A binder for the phage tail assembly chaperone protein from Hyphomicrobiales faces a chemically mixed site. Aromatic and aliphatic side chains lie among acidic groups, serines and loop backbone, so nonpolar surface must be covered without leaving polar groups unpartnered. All structures and binding outcomes described here are computed, not measured.

Target sequence: MSNKFGSLVADVAKPFRVELIDPTTEDVIRDKAGRAAYIDVWAADSDQARQYGKQKRKELNLRIKQSRNGKVEPDDAFEANIAMCAVITADWYLVDRLSREPIDVPCTPENAADLYSPSGMSWIFVQVWSEANNAANFLQKPPTTSPATPKLSSDLLPK

Starting minibinder, 72 residues: GESIRYRIRWPKTGKWIEFRVRAKSATWKNILMRADVAMRRQGYSEEEIRDFFGSLFEDASNFEEYLEEVED

The starting design is the initial lead. The Ala26Phe substitution is flagged for a large predicted loss of affinity. Ala26, in a binder loop, only grazes target Leu157, and the mutant cannot be placed reliably on the target. The loop may lack room for a phenyl ring, and alanine stays.

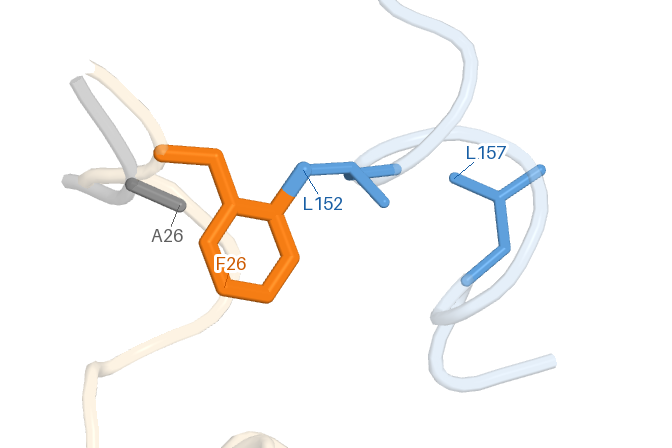
Ala26Phe near target Leu152 and Leu157, with the old side chain gray, the new one orange and target residues blue. Throughout, dashed lines are the polar contacts of just the one model drawn; only those that persist from model to model count as bonds in the text.

Phe57Glu greatly weakens predicted affinity and is discarded. In the binder's second helix, Phe57 rests against target Val126 and Trp129. No dependable binding mode emerges with glutamate, probably because a charge is costly to bury against these nonpolar groups.

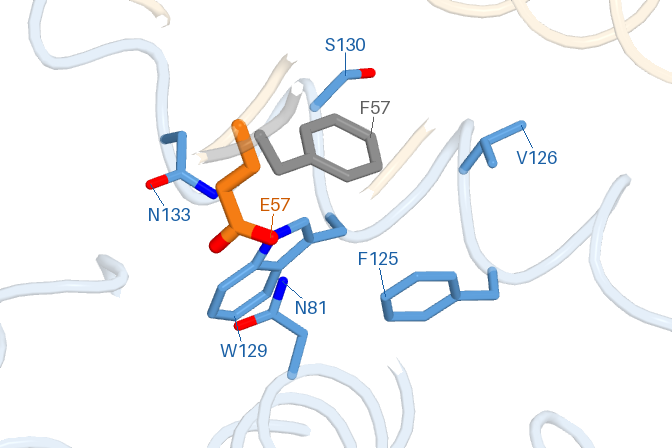
Phe57Glu laid onto the earlier design's pose, with target Phe125, Val126 and Trp129.

In the case of Thr27Tyr, modelled binding suffers. Binder loop residue Thr27 makes only marginal contact with target Ser153, and the mutant's placement is uncertain. The contacts do not explain the loss, and threonine is retained.

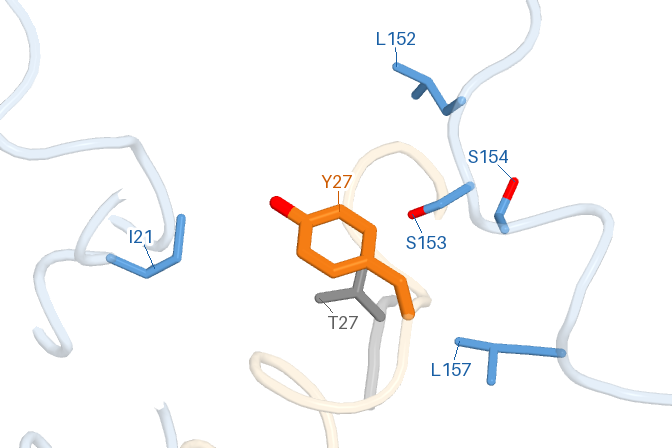
Thr27Tyr with target Ile21, Leu152, Ser153 and Leu157.

When Leu67Glu is introduced into the current lead, predicted binding declines sharply, and the mutant is dropped. Leu67, in the binder's third strand, just brushes target Leu157 and Pro158, yet glutamate leaves the complex poorly defined. Leucine may instead support the binder's own fold.

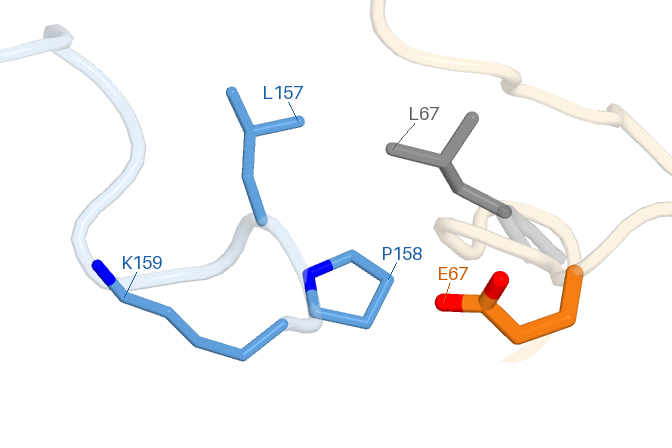
Leu67Glu laid onto the earlier design's pose, with target Leu157, Pro158 and Lys159.

Leu32Ile registers a large loss of computed affinity and is not kept. Leu32, in the binder's first helix, lies against target Val126, whereas the mutant has no reliable placement. Isoleucine is equally large but branches nearer the backbone, which may disturb the helix or its fit.

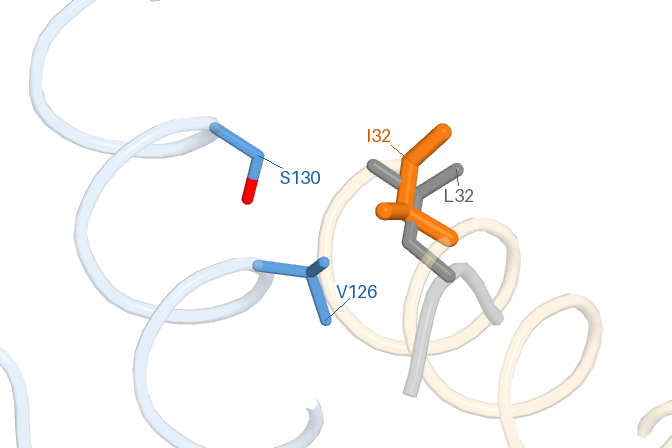
Leu32Ile with target Val126 and Ser130.

Together, Lys29Arg, Asn30Asp and Asp36Arg greatly weaken predicted affinity. In the binder's first helix, Lys29 hydrogen-bonds to the backbone of target Glu19 and contacts Ile21, Gln127 and Glu131. Binder Asn30 hydrogen-bonds to target Glu26, and binder Asp36 to target Ser122 while touching Trp123. The mutant yields no credible complex and is set aside. Its Asp30 could repel target Glu26, but the three effects cannot be separated.

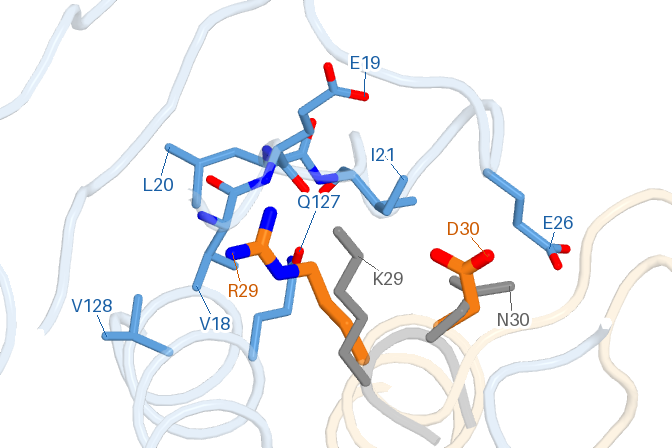
Lys29Arg and Asn30Asp laid onto the earlier design's pose, with target Glu19, Ile21, Glu26 and Gln127.

With Ala23Val, Ala26Leu and Lys29His, modelled binding suffers severely, and the current lead stands. Of the binder's loop alanines, Ala23 has no persistent target contact and Ala26 skims target Leu157. The mutant's orientation is unresolved. Crowding at position 26 and loss of lysine's reach at 29 both fit earlier results, though neither is isolated here.

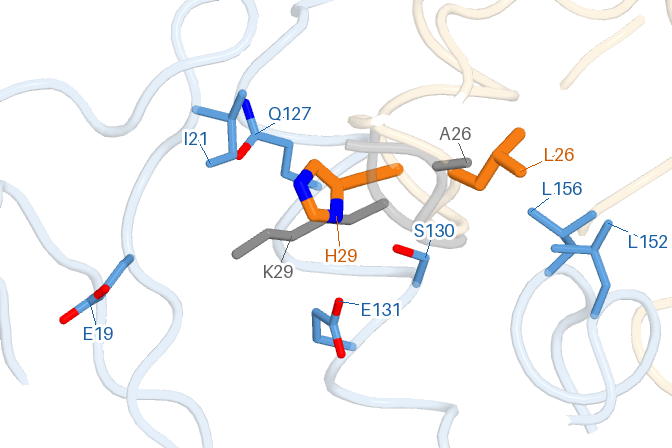
Lys29His and Ala26Leu with target Glu19, Ile21, Gln127 and Leu152.

When Glu69His enters the current lead, predicted binding improves, and the substitution is carried forward. Glu69, in the binder's third strand, scarcely reaches target Pro158 and Lys159, while histidine settles against target Leu156. A largely neutral ring plausibly suits this nonpolar neighbour better than a carboxylate does.

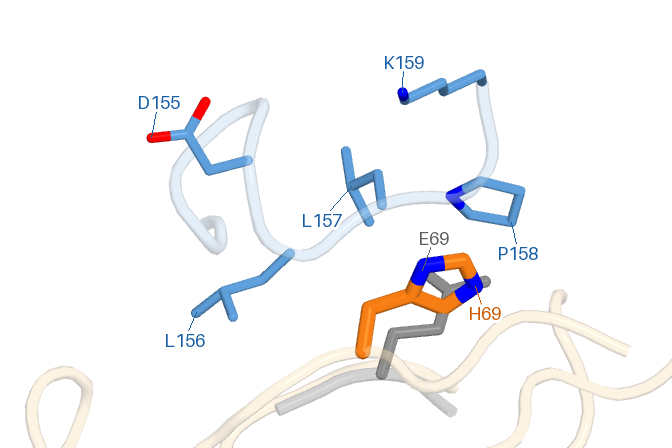
Glu69His with target Leu156, Pro158 and Lys159.

Asn30His is flagged for a predicted affinity gain and joins the current lead. Histidine preserves the first helix's hydrogen bond to target Glu26 and adds packing against target Ile21 and Glu26. The ring appears to supply extra contact surface while still serving as a polar partner.

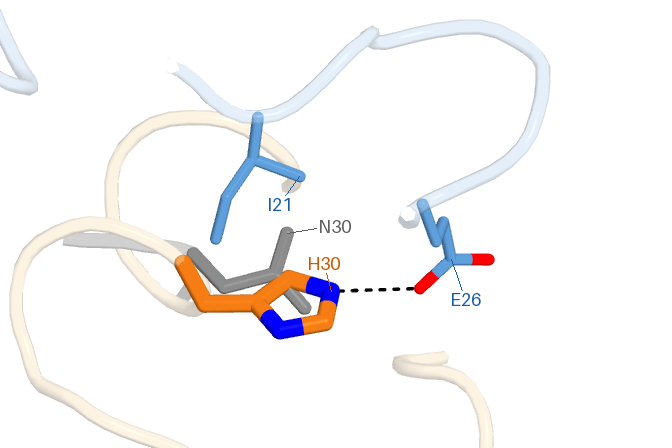
Asn30His with target Ile21 and Glu26.

Phe57His sharply weakens computed affinity, so phenylalanine remains. In the current lead, binder Phe57 covers target Val126, Trp129 and Ser130, but the mutant finds no well-defined position. Taken with the glutamate result, this suggests that the patch needs hydrophobic bulk that a smaller, polar ring cannot provide.

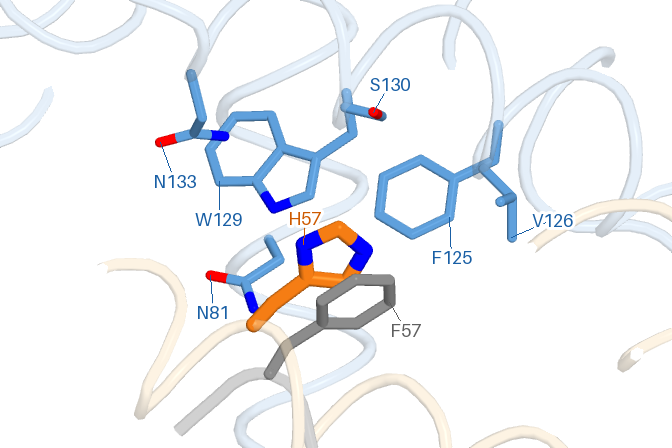
Phe57His with target Val126, Trp129 and Ser130.

As for Glu46Ala, predicted binding suffers, and glutamate is kept. Glu46, in the binder's second helix, lies against target Ser119 and hydrogen-bonds to it, whereas alanine hardly reaches it. Binder Arg40 also loses target Gly120, although binder Trp28 gains target Leu156. Reduced coverage around target Ser119 is a likely cause.

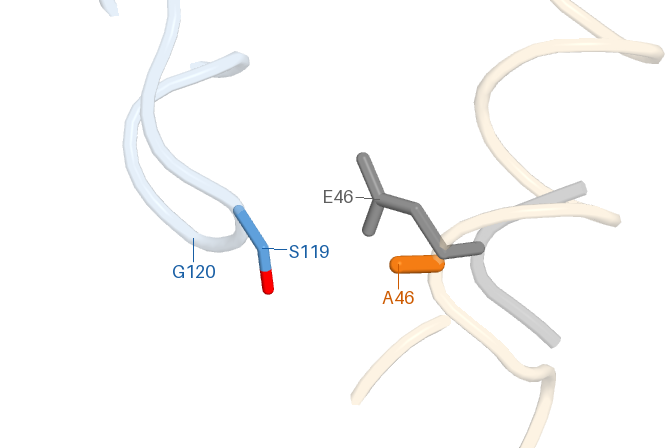
Glu46Ala with target Ser119 and Gly120.

When Ile49Tyr is introduced, modelled binding improves, and this mutant becomes the current lead. Ile49, also in the second helix, only grazes target Ser122. Tyrosine packs against target Phe78 and Ser122 and hydrogen-bonds to the serine. Binder Arg50 gains a salt bridge to target Asp76, and binder Asp36 and Arg40 reach target Val126 and Ser119, respectively. Binder Glu46 loses its hold on target Ser119, as does binder Arg40 on target Gly120, so the new interactions seem to outweigh those contacts.

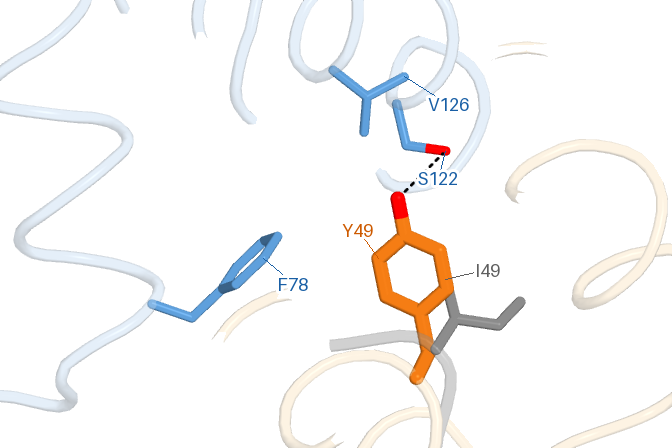
Ile49Tyr with target Phe78, Ser122 and Val126.

The combination of Asp36Thr, Ala60Leu and Phe63Leu registers a predicted gain and is adopted. In the binder's first helix, Thr36 still touches target Trp123 but gives up aspartate's hydrogen bonds and its contacts with target Ser122 and Val126. Binder loop residue Leu60 rests on target Asn133, which alanine hardly reaches, while position 63 has no steady target contact with either side chain. Binder Leu32, Val37 and Arg40 pick up target Val126, Pro23 and Met121, respectively. Binder His30 releases target Ile21, and binder Arg40 releases target Ser119 and Ser122. Trading polar contacts for nonpolar packing may help, but no single substitution can be credited.

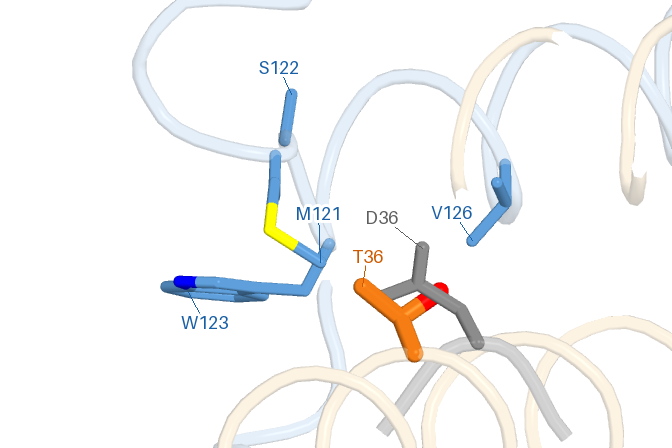
Asp36Thr with target Met121, Ser122, Trp123 and Val126.

Met33Glu greatly weakens expected affinity and is rejected. Met33, in the binder's first helix, nestles among target Ile21, Pro23, Trp123 and Gln127. With glutamate no reliable complex is predicted, presumably because this mostly nonpolar pocket cannot offset the desolvation of a charge.

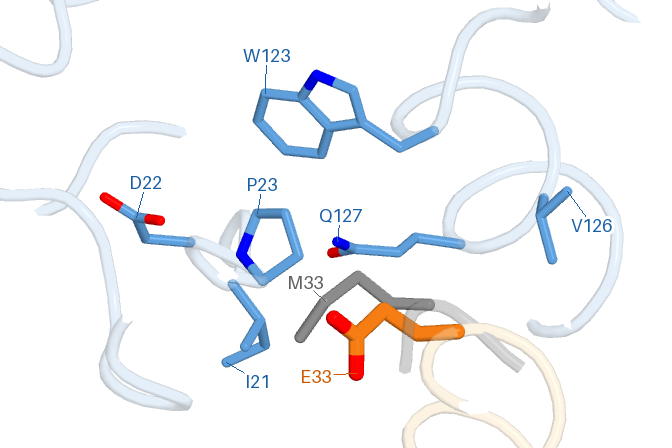
Met33Glu with target Ile21, Pro23, Trp123 and Gln127.

With Leu32Met, computed binding suffers, and leucine stays. Both side chains meet target Val126, and binder His30 even regains target Ile21, so the contacts do not account for the decline. Alongside the isoleucine result, it suggests that leucine's shape matters beyond its hydrophobicity.

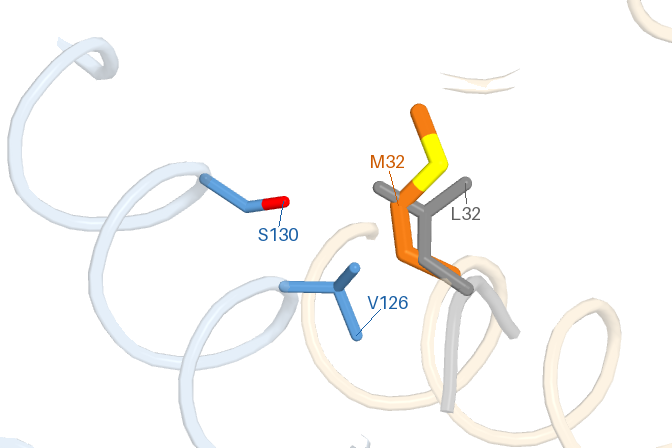
Leu32Met with target Val126 and Ser130.

When His30Lys is placed in the current lead, predicted binding declines, and histidine is retained. His30 both packs against and hydrogen-bonds to target Glu26. Lysine bonds to that residue's backbone and leans on target Ile21 instead, while binder Val37 loses target Pro23. A compact ring against target Glu26 may therefore matter more than positive charge or contact with Ile21.

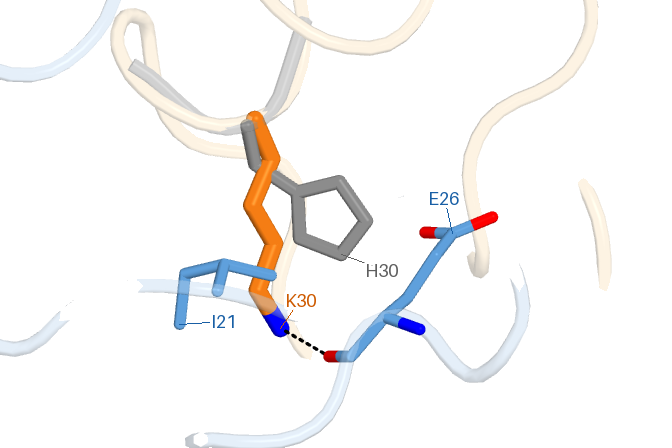
His30Lys with target Ile21 and Glu26.

The best design overall carries Asn30His, Asp36Thr, Ile49Tyr, Ala60Leu, Phe63Leu and Glu69His. It is predicted to bind far better than the starting design, through a confidently modelled interface.

Final sequence: GESIRYRIRWPKTGKWIEFRVRAKSATWKHILMRATVAMRRQGYSEEEYRDFFGSLFEDLSNLEEYLEHVED

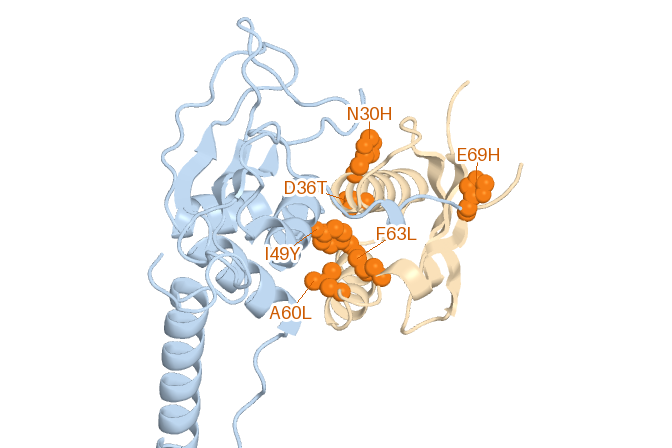
The whole final complex, with the target pale blue, the binder pale orange and side chains that differ from the start as orange spheres.

The predictions favor a hydrophobic centre carried by two binder helices: methionine at 33 against target Ile21, Pro23 and Trp123, leucine at 32 against target Val126, and phenylalanine at 57 against target Phe125, Val126 and Trp129. Around it, they favor rings that both pack and hydrogen-bond, namely histidine at 30 beside target Glu26 and tyrosine at 49 beside target Phe78 and Ser122. Glutamate is preferred to alanine at binder position 46, and histidine to glutamate at 69, which finally rests on target Pro158. Binder Thr36, Leu60 and Leu63 are supported only as a set. Binder Lys29 bonds to the backbone of target Glu19, and binder Arg34 and Arg50 pair with target carboxylates, though none is varied alone. The predictions disfavor charge at binder positions 33, 57 and 67, a polar ring at 57, large aromatics at loop positions 26 and 27, lysine at 30, and even conservative replacements of Leu32.